The target is a bacterial S1 motif domain-containing protein.

Target sequence: MKIRRRADQKVDAVVIKYNKHGALASIEEGVAGLVHISEFASEEDLHAKLELGKVYPFVITFFEPKERRMTLKPAA

Starting nanobody, numbered sequentially along the chain: QVQLQESGGGLVQAGGSLRLSCAASGITVSYNRPAWYRQTPGKQRERIAIILGFDRTEYVDSVKGRFTISRDDAKNTMYLQMNSLIPEDTAVYYCNLLRFTPFSSREFWGRGTQVTVSS

In silico complex, binder last:
């Protein structure tokens, strides 16, 4: 049975790449969310706090099932 | 639908303290990026305090050490504690939430509350 994704859900995800809007973090194969750049003081801050290939805890703050898109906010 | 309402402003003597509150409805403070801004006549609105990811706080130099931004998730409210006030802190203070999705971002603003610091 597939796990349903929703806002307010806590997940662990691995940071897989950066783009102009922030960082993408993968929850599982084919499922990723955006950690928005506005959570950080700068791109430098983003790269320092969310390192590629590392796992961090997040909260899902927006989920669009039709397009399989979500936003994540760093937890704690 | 989304409403941000500031309270706690007013007239205070130099050296005094005030706590501003911003109650939110129709939007969840903890899912979004909280900030406080202030504006004096003829100047651009200035962001003075912000909560970033990992609950980190940052301040402009002019308020650092005197002001503290915080939030209370159970009350869906954010705060600005202002200590050691000086006349230069006189301004209209606004709370702000930045909401973002993978597609867009949008700012939400309170109406503002006047803070006046007398010498």
């Amino acid at each position: 049975m597939k796990i349903r994704r929703r806002a307010d859900q806590k997940v662990d995800a691995v940071v897989i790449k950066y783009n102009k809007h922030g960082a993408l973090a993968s929850i599982e194969e084919g499922v990723a969310g955006l950690v928005h750049i506005s959570e950080f003081a700068s791109e430098e801050d983003l790269h320092a706090k969310l390192e590629l290939g590392k796992v961090y805890p997040f909260v899902i703050t927006f989920f669009e099932p039709k397009e399989r898109r979500m936003t994540l906010k760093p937890a704690a | 639908q989304v409403q941000l309402q500031e309270s706690g402003g007013g007239l205070v003597q130099a050296g005094g303290s005030l706590r501003l509150s911003c109650a939110a409805s129709g939007i969840t403070v903890s899912y979004n990026r909280p900030a406080w801004y202030r504006q004096t006549p003829g100047k651009q609105r200035e962001r003075i305090a912000i909560i970033l990811g990992f609950d980190r706080t940052e301040y402009v130099d002019s308020v650092k050490g005197r002001f503290t931004i915080s939030r209370d998730d159970a009350k869906n409210t954010m705060y600005l504690q202002m200590n050691s006030l000086i006349p230069e802190d006189t301004a209209v203070y606004y709370c702000n939430l930045l909401r973002f999705t993978p597609f867009s971002s949008r700012e939400f603003w309170g109406r503002g509350t006047q803070v006046t610091v007398s010498s």

All structures and binding outcomes here are computed predictions, with no experiment behind them.

## Design 1

With S30D+G53K, is binding to the target tightened or loosened? Greatly loosened, by prediction. In the starting nanobody, S30 in CDR1 makes a backbone hydrogen bond to target K73, and the backbone of G53 in CDR2 bonds to target E39. The variant has no dependable pose. Lysine may crowd that close backbone approach, though either substitution could be responsible.

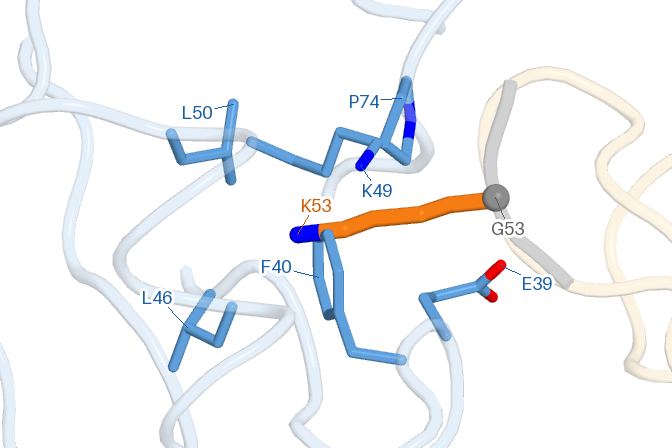
G53K laid onto the earlier pose near target E39, F40 and K49, with the old side chain gray, the new one orange and target residues blue. Each close-up shows one of several predicted models, with close polar atoms joined by dashes; the text follows the consensus of the predictions, so the two can differ.

## Design 2

Would dropping F100Y+F103P from the panel mean missing a better binder? Yes, it is predicted to bind better. In CDR3, F100 rests against target H36, S38 and E39, whereas Y100 lies on the strand residues L34, H36 and T71. F103 covers target F62, E64, E67 and R69, while P103 only grazes R69.

Binder P102 loses target M70 but gains a backbone hydrogen bond to R69. Binder L98 now meets target S38, and G53 gives up part of its bonding to E39. Proline may stiffen the loop in a useful shape, but neither substitution can be credited alone. Both carry forward in the new running best.

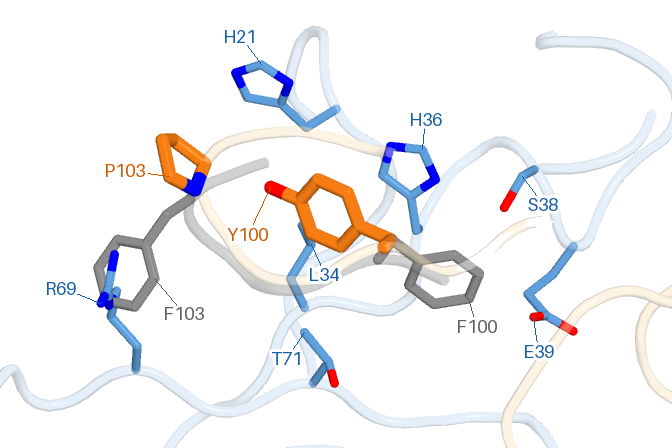
F100Y+F103P near target L34, H36, R69 and T71.

## Design 3

How does R33N+G53L rate as a modification? Very harmful to binding, the prediction says. R33 in CDR1 only brushes target S38, while G53 pairs backbone to backbone with target E39. No reliable complex emerges. Leucine is chemically unlike lysine but similarly bulky, which suggests a shortage of room at position 53.

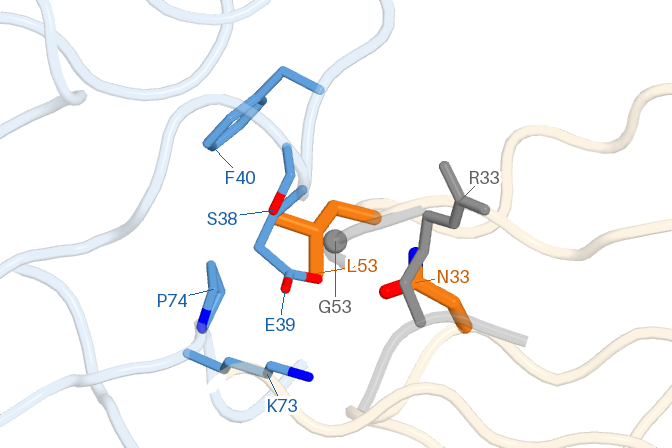
R33N+G53L near target S38, E39 and F40.

## Design 4

What is the verdict on S30V+G53D: tighter, looser or the same? Far looser, as modelled, with no convincing placement on the target. Valine adds a branch where binder S30 bonds to target K73. Aspartate puts a negative charge where G53 meets the acidic target E39, so repulsion may compound any crowding.

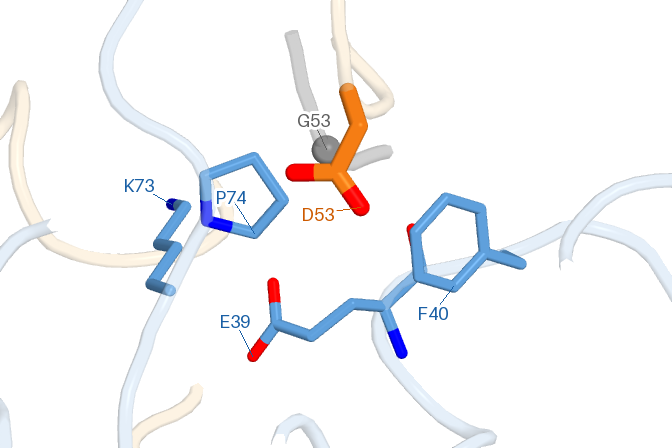
G53D near target E39, F40 and K73.

## Design 5

Does Y31F+G53R tighten or loosen binding? It is predicted to loosen it sharply. Y31 in CDR1 lies against target D8 and T61 and hydrogen-bonds to the D8 backbone. Phenylalanine keeps the ring but lacks the hydroxyl. Arginine might seem a match for target E39, yet the pose is again unresolved, consistent with space mattering more than charge at binder position 53.

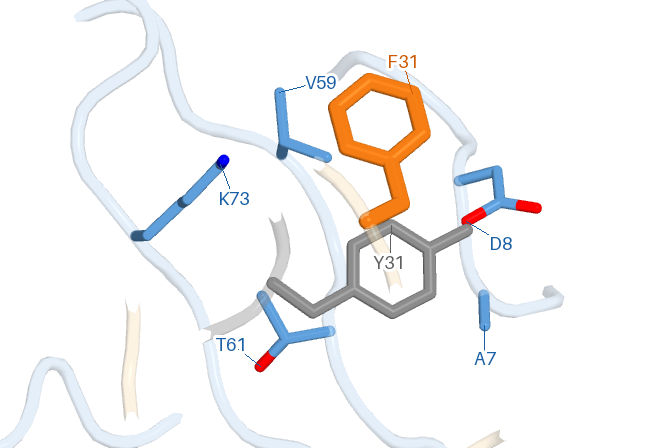
Y31F near target D8, V59 and T61.

## Design 6

Would skipping F54M+P102I cost us a better binder? No, predicted binding falls steeply. F54 in CDR2 sits against target L50 and P74, and methionine keeps only P74. I102 retains target T71 and the backbone bond to R69 and adds packing on L34 and R69, but leaves F62. Binder R33 replaces L98 against target S38. The broad aromatic face and the rigid proline may each fit these hydrophobic patches better than their more flexible replacements.

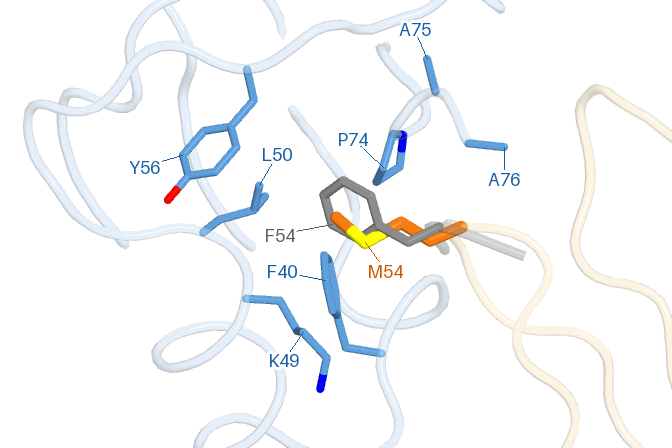
F54M near target F40, L50 and P74.

## Design 7

How should G53P+Y100I be rated? Strongly harmful, going by the prediction, which cannot settle on a pose. Isoleucine removes the ring that binder Y100 lays across target L34, H36 and T71. Proline removes the backbone NH at position 53 and restricts its angles, plausibly spoiling the pairing with target E39. Every design that replaces this glycine has so far fared badly, so Y100I need not be the cause.

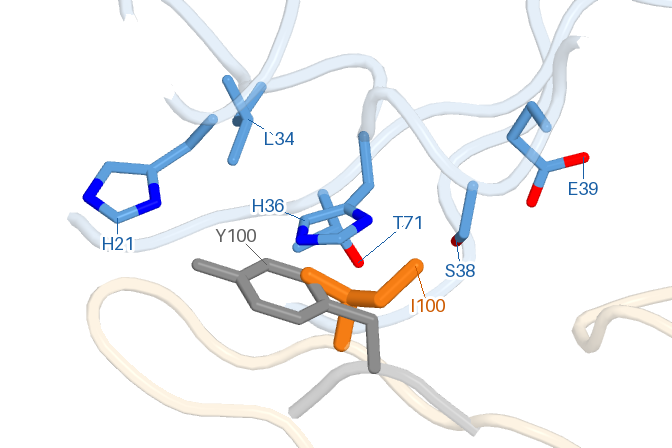
Y100I near target L34, H36 and T71.

## Design 8

Is Y100I+P102V tighter, looser or the same? Much looser, by computation. Of the tyrosine's target partners, I100 keeps only H36. V102 holds target T71 and the backbone bond to R69, but trades F62 for L34, as isoleucine does. Binder Y31 also loses its bond to target D8, and L98 leaves S38. The recurring loss of F62 suggests that proline helps seat CDR3 on that ring.

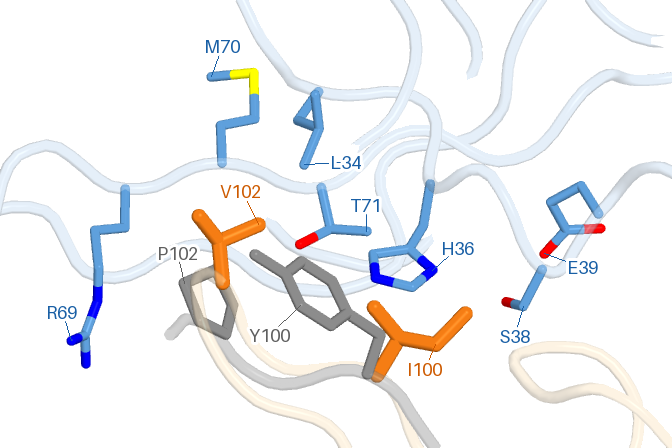
Y100I+P102V near target L34, H36, R69 and T71.

## Design 9

With R56N+E58M in CDR2, is binding tightened or loosened? Loosened, by the look of the model. Binder R56 forms a salt bridge with target D45, bonds to the E39 backbone and lies along K49 despite their like charges. The short, neutral asparagine merely skims K49. M58 rests on target A41, which glutamate hardly reaches, and binder F54 gains F40 while L98 loses S38. The added hydrophobic contact apparently cannot repay the lost polar bonds.

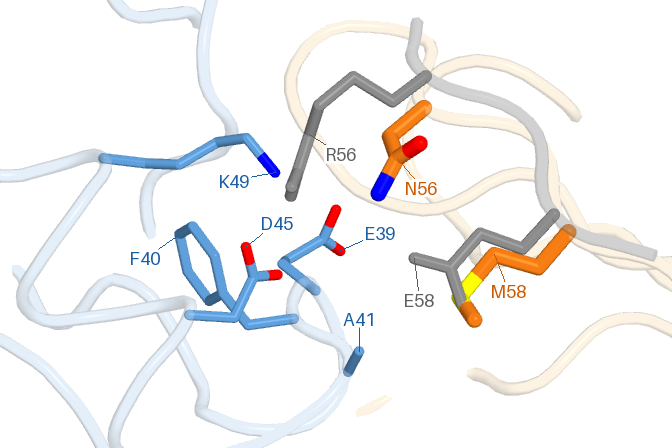
R56N+E58M near target E39, A41, D45 and K49.

## Design 10

Would leaving out S30A+Y100I mean overlooking a better binder? Yes, its predicted binding is better. A30 keeps the bond to target K73, which uses the binder's backbone and needs no serine hydroxyl. I100 touches only target H36, and binder G53 recovers its fuller bonding to E39. Binder Y31 loses its bond to target D8, and L98 leaves S38.

Those losses also occur in design 8, so the contacts do not readily explain the gain. The contrast points to having A30, keeping P102, or both. S30A+Y100I carries forward, and this design becomes the running best.

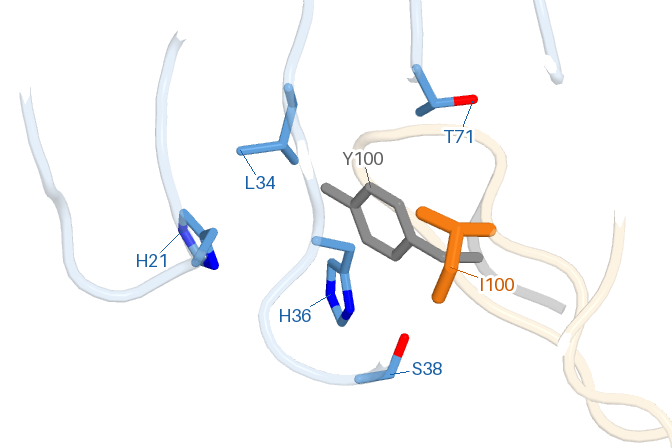
Y100I near target L34, H36, S38 and T71.

## Design 11

How does D55S+R56S rate? Very harmful, according to the model. In CDR2, S55 swaps packing against target A76 for a hydrogen bond to its backbone. S56 loses target D45 and E39 and scarcely reaches K49. Binder F54 gains target F40 and K49 but loses A75 and its backbone pairing with P74, while G53's bonding to E39 thins. The arginine may therefore help position the whole loop.

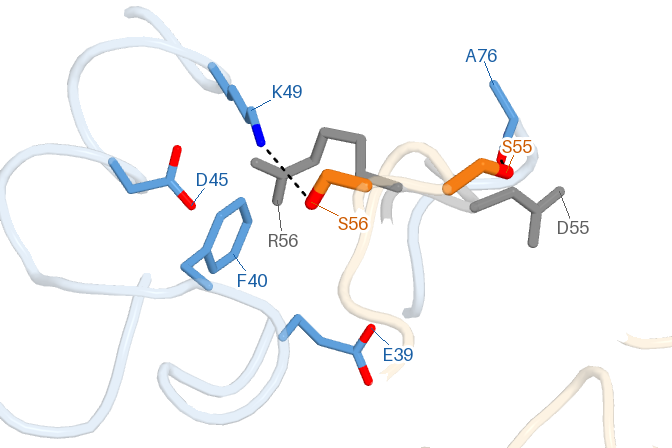
D55S+R56S near target E39, D45, K49 and A76.

## Design 12

What is the verdict on R56K+E58V? Far looser binding is predicted. K56 preserves the salt bridge to target D45 and remains near the like-charged K49, but neither packs against it nor bonds to the E39 backbone. V58 makes no lasting contact, and binder F54 again trades target A75 and the P74 backbone bond for F40 and K49. Positive charge alone seems insufficient, perhaps because arginine's branched tip can serve several partners at once.

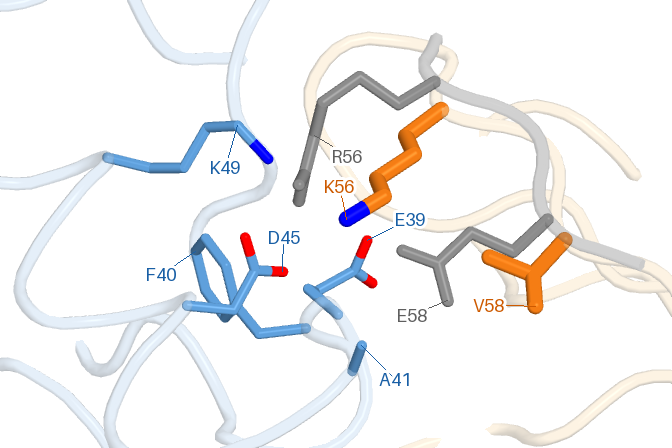
R56K+E58V near target E39, A41, D45 and K49.

## Design 13

Is binding tightened or loosened by R33I+P102G? Severely loosened, in a prediction that yields no trustworthy pose. Binder R33 has only a glancing contact with target S38, whereas P102 rests on F62 and T71 and bonds to R69 through its backbone. Glycine removes both the packing surface and the rigidity, a plausible cause, although R33I may contribute.

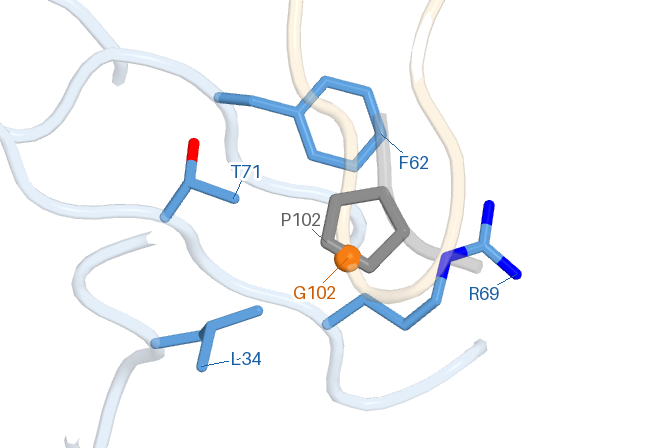
P102G laid onto the earlier pose near target F62, R69 and T71.

## Design 14

Would setting aside I100K+T101A sacrifice a better binder? No, computed binding declines sharply. K100 keeps target H36 and adds S38 and a salt bridge to E39, but A101 loses the threonine's contact with F62. Binder Y31 gains a bond to target D8, while N32 loses its backbone bond to K73. Binder F54 trades target L50 and the P74 backbone bond for F40 and K49. The new salt bridge apparently fails to offset losses across the loops.

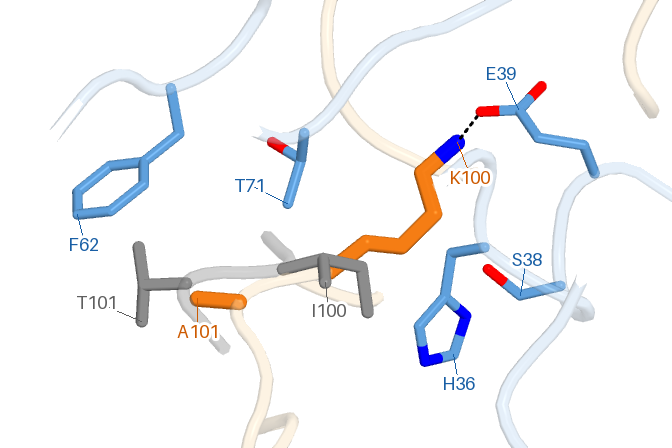
I100K+T101A near target H36, S38, E39 and F62.

## Design 15

How would you rate Y31P+R56S? Highly harmful, as predicted. Binder Y31 rests on target D8 and T61, and R56 engages E39, D45 and K49. Neither replacement keeps a stable contact, and the nanobody adopts a different pose. Removing supports from both CDR1 and CDR2 probably leaves too little to hold the original one.

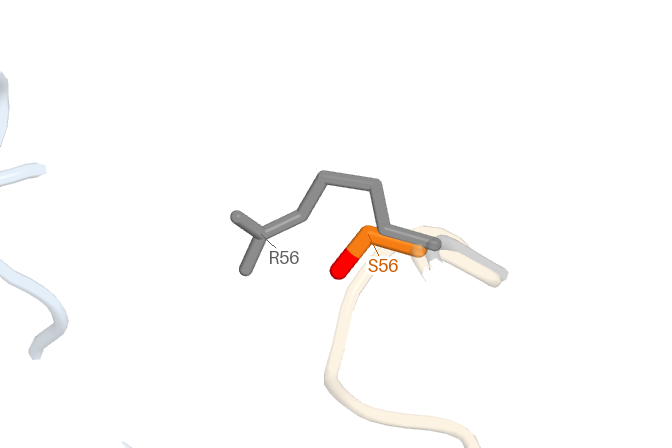
R56S, with the old binder laid onto the new pose and no target residue close enough to draw.

## Design 16

Does A30Q+R56K bind tighter, looser or the same? Much looser, by prediction, and without a credible pose. Glutamine adds bulk where binder A30's backbone meets target K73. Lysine replaces the arginine linking target D45 and E39, a substitution that also accompanies a large decline in design 12. Their separate effects remain unknown.

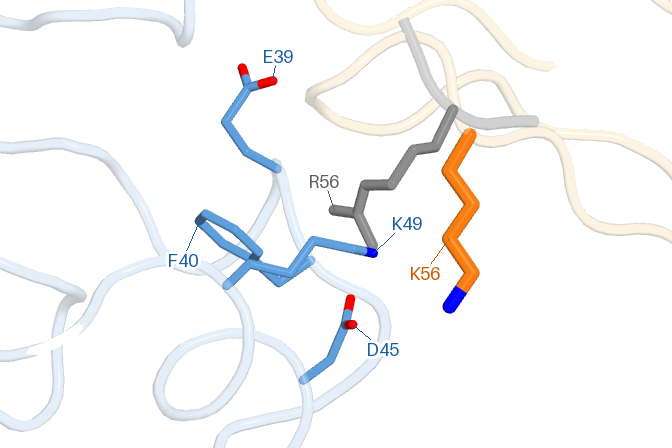
R56K near target E39, D45 and K49.

## What the target wants

The best overall is design 10, which carries S30A+F100I+F103P relative to the start. It is predicted to bind better than the starting nanobody, with moderate confidence in its interface.

Final sequence: QVQLQESGGGLVQAGGSLRLSCAASGITVAYNRPAWYRQTPGKQRERIAIILGFDRTEYVDSVKGRFTISRDDAKNTMYLQMNSLIPEDTAVYYCNLLRITPPSSREFWGRGTQVTVSS

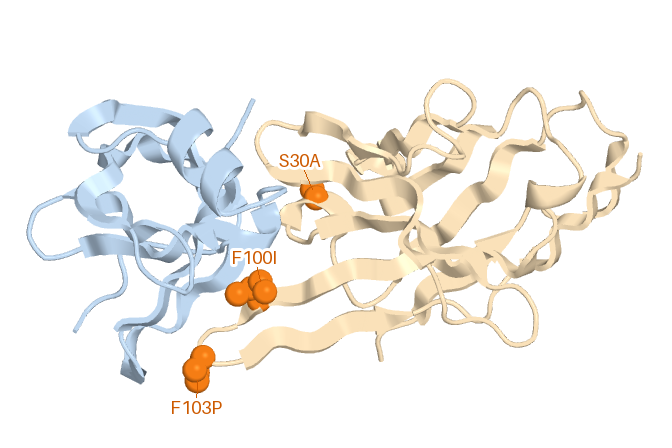
The final complex, with the target pale blue, the binder pale orange and side chains that differ from the start as orange spheres.

Every design combines substitutions, so preferences at single positions are inferences. In CDR2, the predictions favor glycine at 53 for a close backbone approach to target E39, phenylalanine at 54 against L50 and P74, and arginine at 56 to reach both D45 and the E39 backbone. In CDR1, they favor a small residue at 30, whose backbone joins that of N32 in bonding to target K73, and tyrosine at 31 against D8 and T61.

In CDR3, they favor threonine at 101 and proline at 102 against target F62, with a backbone bond from 102 to R69. Position 100 accepts an aromatic or aliphatic side chain on target H36, and position 103 can be proline with little contact.

The predictions argue against any side chain at 53, anything larger than serine at 30, and replacing R56 or P102. Above all, avoid buying a new contact at the cost of the backbone bonds and packing that seat the loops.